# Reading a minibinder's interface with a plasmid stabilization protein

The binder covers a surface formed by a short strand and two helices of a bacterial plasmid stabilization protein. Hydrophobic side chains lie there among lysines, asparagines and acidic residues, and the 64-residue minibinder meets them with two helices of its own.

Target sequence: MKIDFKKSFSRDLKEINDKDIMQKVKAVINSIENTPNLMEIKNVKQLTSSGKYYRIRIGDYRMGIKLENEIVVFVRFLHRKEIYRYFPF

Starting binder: MSEADKKTIRSVIRSATRQALETLERMISEGLSGEERREGLEDIVALLENGAFLVRLFLQDDNQ

Backbone model:
């Protein structure tokens, strides 16, 4: 699938100092780009009935993504305790 | 470097440059000046810096 990135995604990642988490983030981005269907991605959950907003579990973190115009937009990457305060919008 | 990594790096660069260029074209089309122009240029810088940060994720694999 085609991918895109919000500034907020990079900003969130800059706050994380965990090499293993960063390697998993890289692997998930690669997997999303090479899949025809987001629901094939491990640990994915749809957050809205519209099918626009999803989250992916990576350790104690959650990757917030938006599917818009057949493009996957990486929006947020936050701790599981914080992500639902800021995502999905 | 793997084929998946090459594809992802291309997508990061494409995303950052597309957004930066769109910001520039909007500034030109709207005739932005003063503070609005400065803010637009700062947004362009931020978009390119964020792209560079994402590319750095692939520098951490030099041990392979």
């Amino acid at each position: 699938m085609k991918i895109d990135f919000k500034k907020s995604f990079s900003r969130d990642l800059k706050e994380i100092n965990d090499k293993d988490i960063m390697q998993k983030v890289k692997a998930v981005i690669n997997s999303i780009e090479n899949t025809p269907n987001l629901m094939e991605i491990k640990n994915v959950k749809q957050l809205t009935s519209s099918g626009k907003y999803y989250r992916i579990r990576i350790g104690d973190y959650r990757m917030g993504i938006k599917l818009e115009n057949e493009i996957v937009v990486f929006v947020r990457f936050l701790h599981r305790k914080e992500i639902y305060r800021y995502f999905p919008f | 470097m793997s084929e998946a990594d090459k594809k992802t790096i291309r997508s990061v660069i494409r995303s950052a440059t597309r957004q930066a260029l769109e910001t520039l074209e909007r500034m030109i089309s709207e005739g932005l000046s003063g503070e609005e122009r400065r803010e637009g240029l700062e947004d362009i810088v931020a978009l390119l810096e964020n792209g560079a940060f994402l590319v750095r994720l692939f520098l951490q694999d030099d041990n392979q």

All structures and outcomes here are computed rather than measured, so real binding may differ. Each mutant is compared with the parent, meaning the best design up to that point.

## 1. V12E

Q: Binder Val12, in helix 1, rests against target Phe5. Does V12E leave the predicted affinity intact?

A: No, predicted affinity drops sharply, and the mutant cannot be placed reliably on the target. A likely reason is the cost of burying a longer, charged side chain beside an aromatic ring.

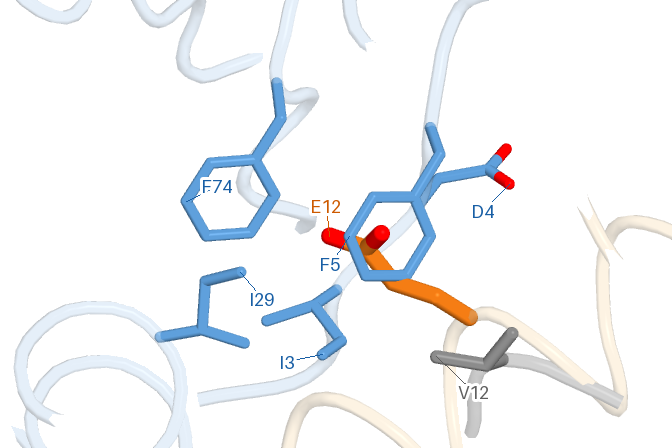
V12E overlaid on the parent's pose, with the old side chain gray, the new one orange and target residues, including Phe5, Ile29 and Phe74, blue. In every panel, a dashed line is a polar contact in that particular model; the discussion ignores those that don't recur across predictions.

## 2. V12M

Q: Would V12M, a hydrophobic replacement for the same valine against target Phe5, make the binder better?

A: Probably not; it looks far worse, again with no dependable binding position. Since methionine fails as glutamate does, limited room may matter more here than charge.

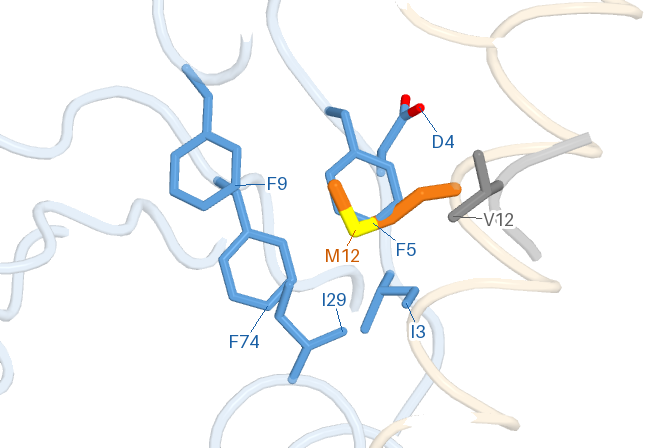
V12M overlaid on the parent's pose, near target Phe5, Phe9, Ile29 and Phe74.

## 3. S11F

Q: Binder Ser11 touches target Ile3 and hydrogen-bonds to target Glu33. Would S11F disrupt binding?

A: Yes, binding is predicted to weaken, and the arrangement of the complex becomes uncertain. Phenylalanine lacks the hydroxyl for that hydrogen bond, and its ring may crowd the site.

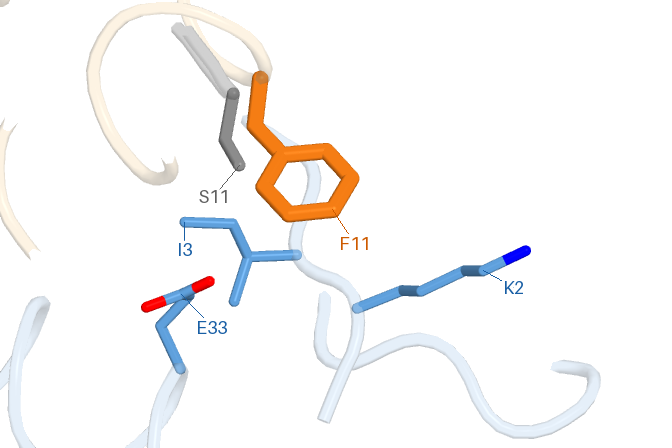
S11F beside target Lys2, Ile3 and Glu33.

## 4. L47D

Q: Binder Leu47, in helix 2, lies against target Lys7. Is L47D harmful or helpful to the complex?

A: Helpful, by the prediction, and this mutant becomes the parent. Asp47 keeps the contact and adds a salt bridge to that lysine. Binder Asp43 loses its own bridge to it, and binder Ser15 stops packing against target Asp4. Position 47 may simply be the better place from which to pair with the lysine's charge.

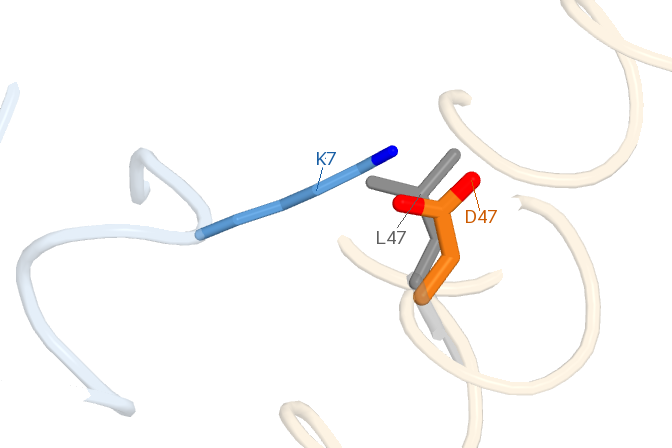
L47D beside target Lys7.

## 5. D5N

Q: Binder Asp5 forms a salt bridge with target Lys26 and a hydrogen bond to target Asn30. D5N: good idea or bad idea for binding?

A: Neither, really. Predicted binding holds steady, and the parent stays. Asn5 keeps the hydrogen bond but loses the bridge, while binder Leu57 gains contact with target Lys26. The bridge may be worth little, or the new contact may offset its loss.

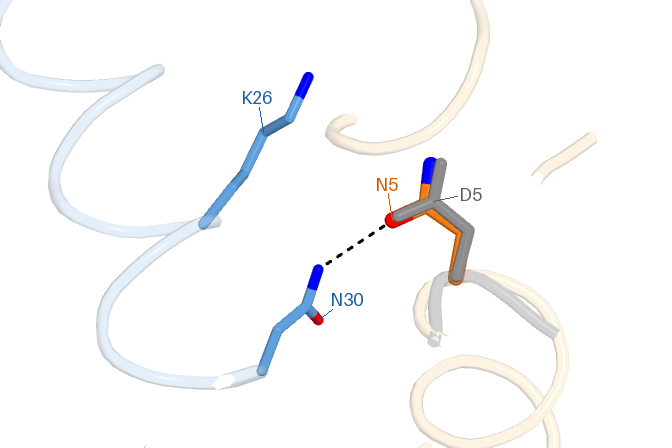
D5N with target Lys26 and Asn30.

## 6. M27I

Q: Binder Met27, in helix 1, has no lasting contact with the target. What is the expected binding outcome of M27I?

A: Probably unchanged binding, and the replacement is not kept. Ile27 also stays clear of the target, which likely explains the indifference.

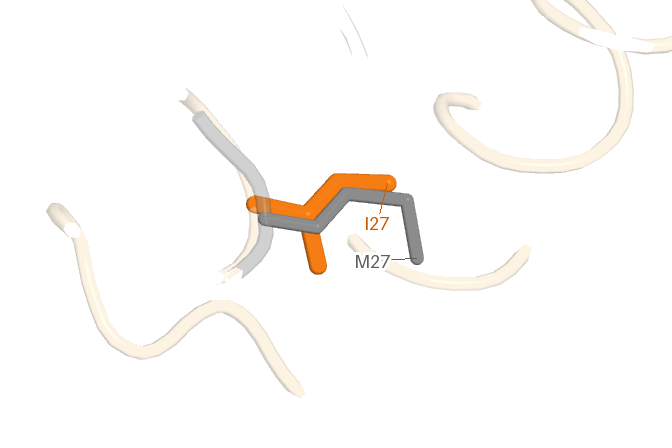
M27I, with no target residue near enough to be drawn.

## 7. L57N

Q: Binder Leu57, in helix 2, leans on target Met22. Does L57N leave the predicted affinity intact?

A: No, predicted affinity falls steeply, and no trustworthy complex emerges. A polar amide is probably a poor substitute for leucine against methionine's hydrophobic side chain.

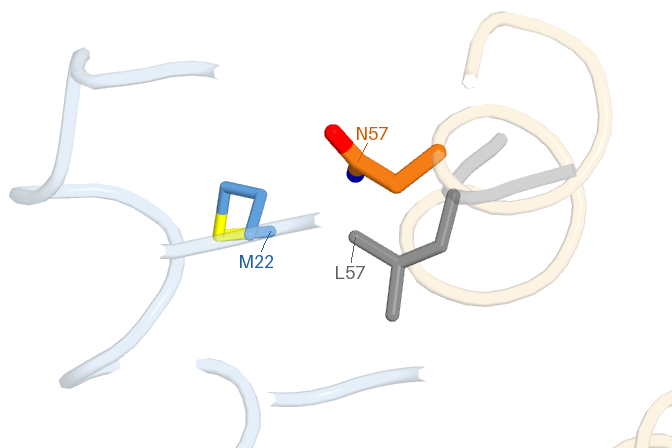
L57N beside target Met22.

## 8. N50E

Q: Binder Asn50 touches target Ser10 and hydrogen-bonds to target Lys14. Would N50E make the binder better?

A: Probably not; it looks worse. Yet Glu50 forms salt bridges with target Arg11 and Lys14, hydrogen-bonds to target Ser10 and touches target Lys7, while binder Leu54 also reaches that serine. These contacts do not explain the decline, though stripping water from a carboxylate may cost more than they repay.

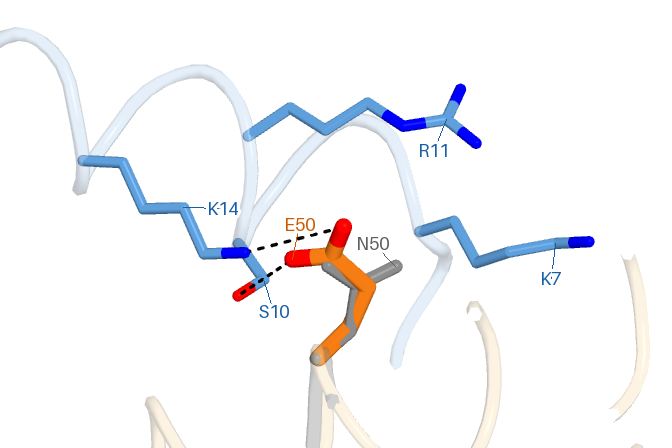
N50E among target Lys7, Ser10, Arg11 and Lys14.

## 9. L54V

Q: Binder Leu54 nestles against target Phe5 and Phe9. Would L54V disrupt binding?

A: Yes, modelled binding is severely disrupted, with no clear placement for the binder. Valine is probably too short to reach the rings, and its branching near the backbone suits a helix less well.

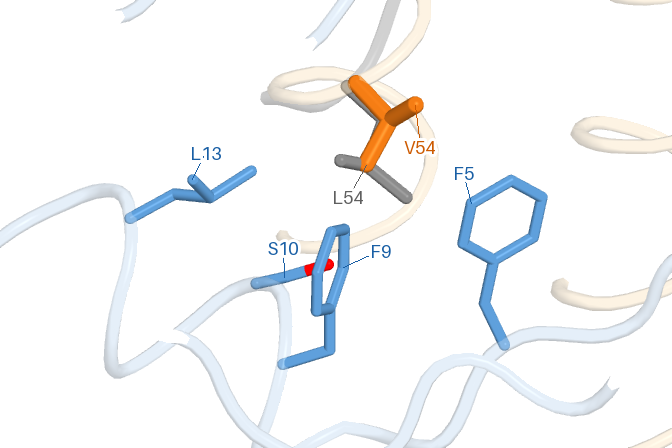
L54V with target Phe5, Phe9, Ser10 and Leu13.

## 10. F53Q and F58M

Q: Binder Phe53 lies on target Leu13 and Lys14, and binder Phe58 on target Lys26. Are F53Q and F58M together harmful or helpful to the complex?

A: Very harmful in the prediction, which leaves the binder's position unresolved. Removing both rings plausibly takes away too much hydrophobic packing, but neither replacement can be blamed alone.

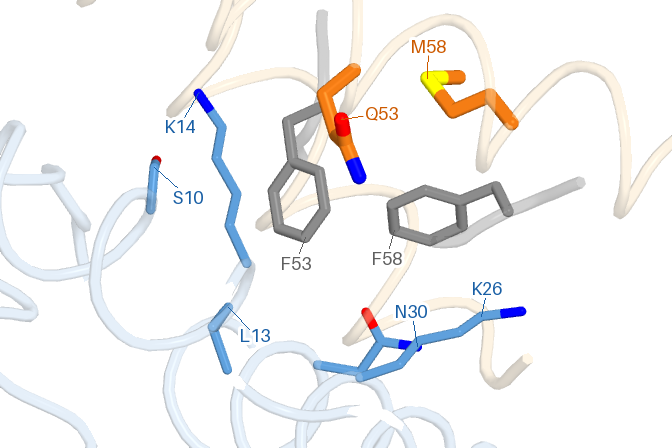
F53Q and F58M overlaid on the parent's pose, near target Leu13, Lys14 and Lys26.

## 11. A4S

Q: Binder Ala4 touches target Asn30. A4S: good idea or bad idea for binding?

A: Neither, really. Computed binding holds steady, so Ala4 stays. Ser4 hydrogen-bonds to target Asn34 in place of the old contact, apparently an even trade.

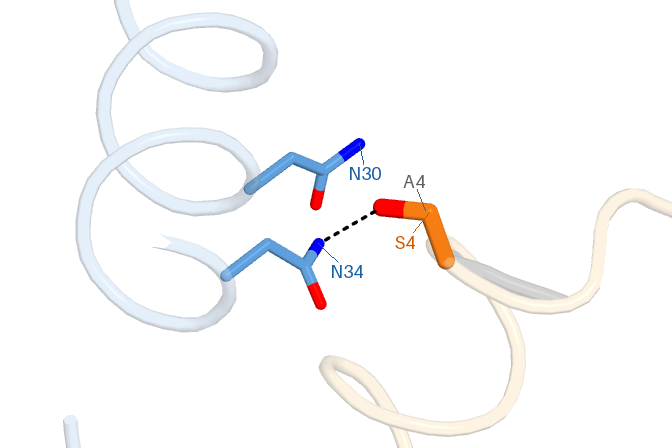
A4S with target Asn30 and Asn34.

## 12. S15N

Q: Binder Ser15 hydrogen-bonds to target Asp4 and the backbone of target Phe5. What is the expected binding outcome of S15N?

A: Probably diminished binding. Asn15 keeps the bond to Asp4 but loses the one to the backbone. Serine's short reach seems better matched to this close approach to the strand.

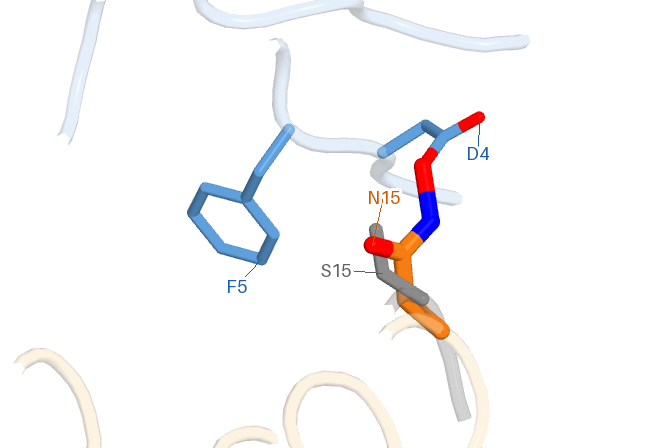
S15N beside target Asp4 and Phe5.

## 13. R14V

Q: Binder Arg14, in helix 1, makes no consistent contact with the target. Does R14V leave the predicted affinity intact?

A: No, predicted affinity drops greatly, and the binder has no reliable seat. The parent's contacts offer no explanation. Valine's weak preference for helices is one possibility.

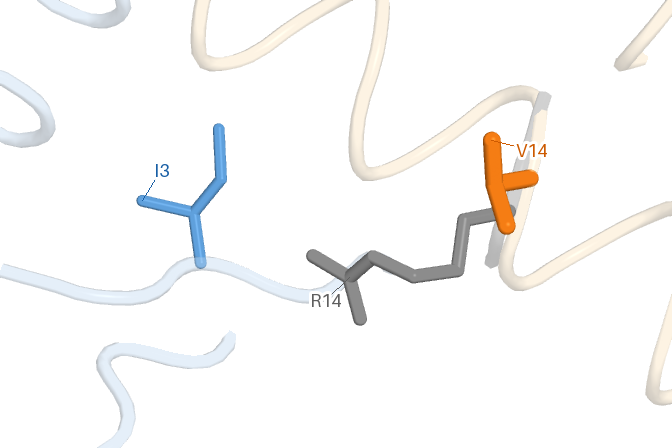
R14V overlaid on the parent's pose, near target Ile3.

## 14. R14W and F53M

Q: Binder Arg14 has no regular partner, while binder Phe53 covers target Leu13 and Lys14. Would R14W with F53M make the binder better?

A: Probably not; it looks unchanged, and neither replacement is kept. Trp14 grazes target Ile3 and Asp4, and Met53 preserves the phenylalanine's contacts. Neither the arginine nor the ring appears essential, although opposing effects could cancel.

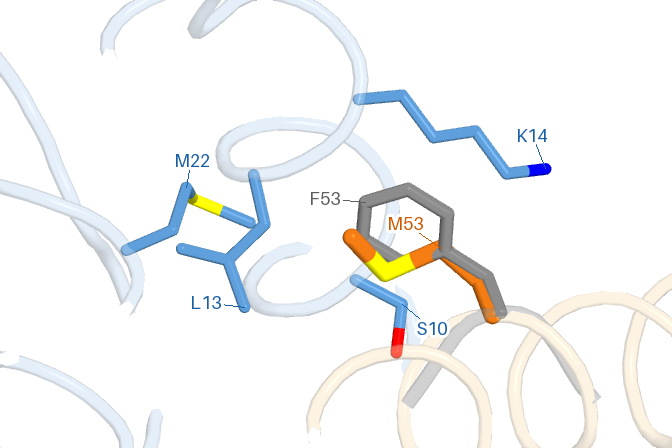
F53M with target Ser10, Leu13, Lys14 and Met22.

## 15. T8V

Q: Binder Thr8 hydrogen-bonds to target Asn30 and Glu33. Would T8V disrupt binding?

A: Yes, predicted binding weakens. Val8 rests on target Ile29 and Asn30 and keeps a backbone bond to Glu33, but the side-chain hydrogen bonds vanish. Binder Lys7 also loses its bond to the Glu33 backbone. Gains elsewhere, including a restored bridge from binder Asp43 to target Lys7, do not compensate. Because valine resembles threonine in shape, the hydroxyl is probably what matters.

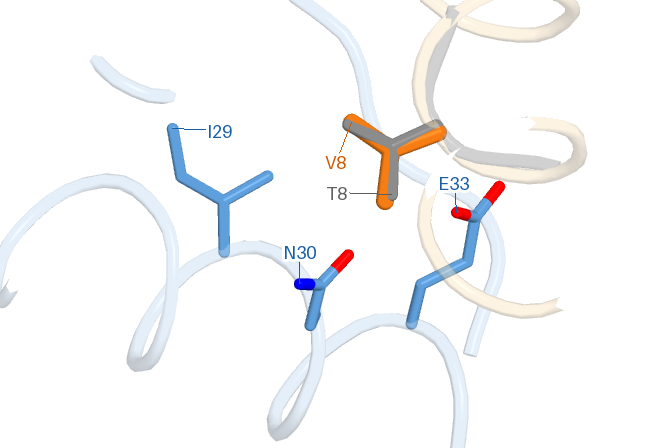
T8V with target Ile29, Asn30 and Glu33.

## 16. V12A and E39R

Q: Binder Val12 contacts target Phe5, while binder Glu39, in helix 2, has no stable target partner. Are V12A and E39R together harmful or helpful to the complex?

A: Neither; the prediction is roughly neutral, and the parent stays. Ala12 only brushes Phe5, and Arg39 finds no lasting partner. Tolerance of alanine fits the idea that position 12 has little spare room.

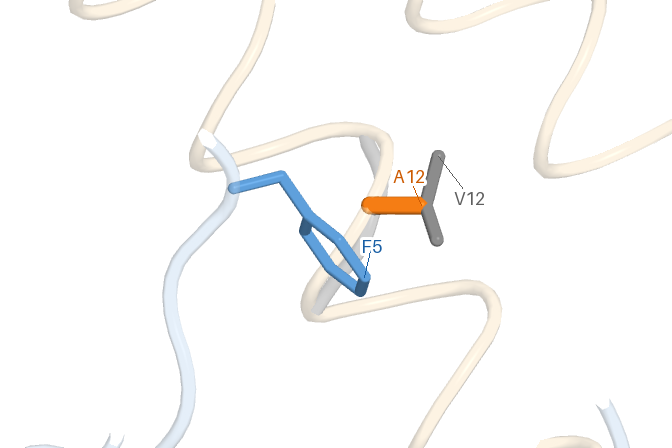
V12A beside target Phe5.

## 17. N50A

Q: Binder Asn50 meets target Ser10 and hydrogen-bonds to target Lys14. N50A: good idea or bad idea for binding?

A: Good idea; predicted affinity rises, and N50A joins L47D in the parent. Ala50 gives up the Lys14 bond, touches target Lys7 and hydrogen-bonds through its backbone to target Ser10. Binder Ser15, Ala46 and Leu57 gain packing against target Asp4, Lys7 and Lys26, respectively, while binder Asp5 loses its salt bridge. A small, helix-favoring residue may let helix 2 settle better than asparagine or glutamate does.

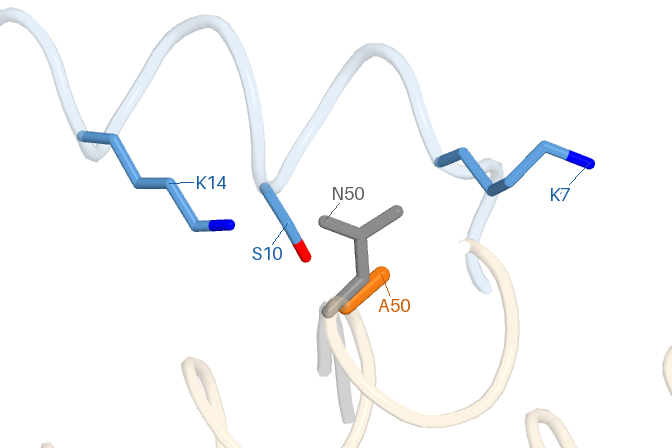
N50A with target Lys7, Ser10 and Lys14.

## 18. D5N and V12A

Q: In this parent, binder Asp5 hydrogen-bonds to target Asn30, and binder Val12 rests on target Phe5. What is the expected binding outcome of D5N with V12A?

A: Probably improved binding, and both are kept. Asn5 just skims Asn30, while Ala12 sits against Phe5. Binder Phe58 gains contact with target Ile29, and binder Asp47 loses its packing against target Lys7 but keeps the salt bridge. Both replacements appear in earlier neutral mutants, so the gain may depend on their pairing or on Ala50, and neither earns sole credit.

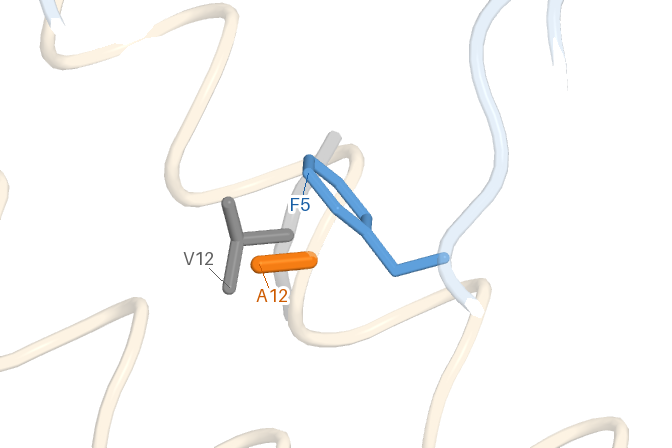
V12A next to target Phe5.

## The best design

Mutant 18 carries D5N, V12A, L47D and N50A. It ranks far above the start, and its interface is predicted with confidence.

Final binder: MSEANKKTIRSAIRSATRQALETLERMISEGLSGEERREGLEDIVADLEAGAFLVRLFLQDDNQ

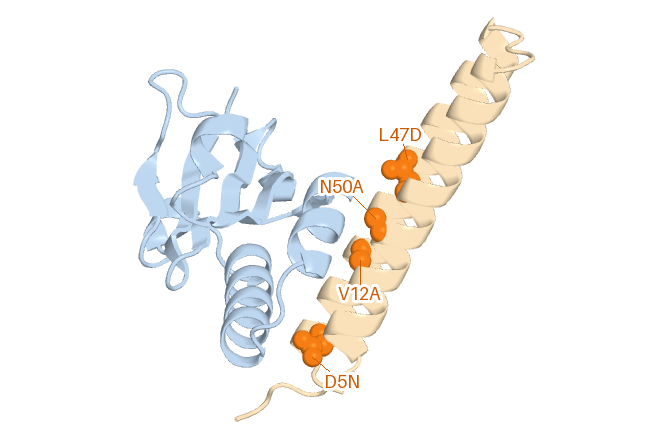
The whole final complex, with the target pale blue, the binder pale orange and side chains that differ from the start as orange spheres.

## What this target wants from a binder

On binder helix 1, the predictions favor small hydroxyl-bearing residues: Thr8 for target Asn30 and Glu33, Ser11 for target Glu33, and Ser15 for target Asp4 and the strand backbone. Binder position 12, facing target Phe5, suits alanine or valine.

On helix 2, they favor aspartate at 47 opposite target Lys7, and alanine at 50. Hydrophobic binder residues follow: Leu54 on target Phe5, Leu57 on target Met22, Phe53 (or possibly methionine) on target Leu13 and Lys14, and Phe58 on target Lys26 and Ile29.

The predictions argue against larger side chains at binder positions 11, 12, 15 and 50, valine at 8 or 14, and shortening Leu54 or making the hydrophobic face polar. Extra salt bridges do not reliably improve predicted binding, and a close fit seems to count for more.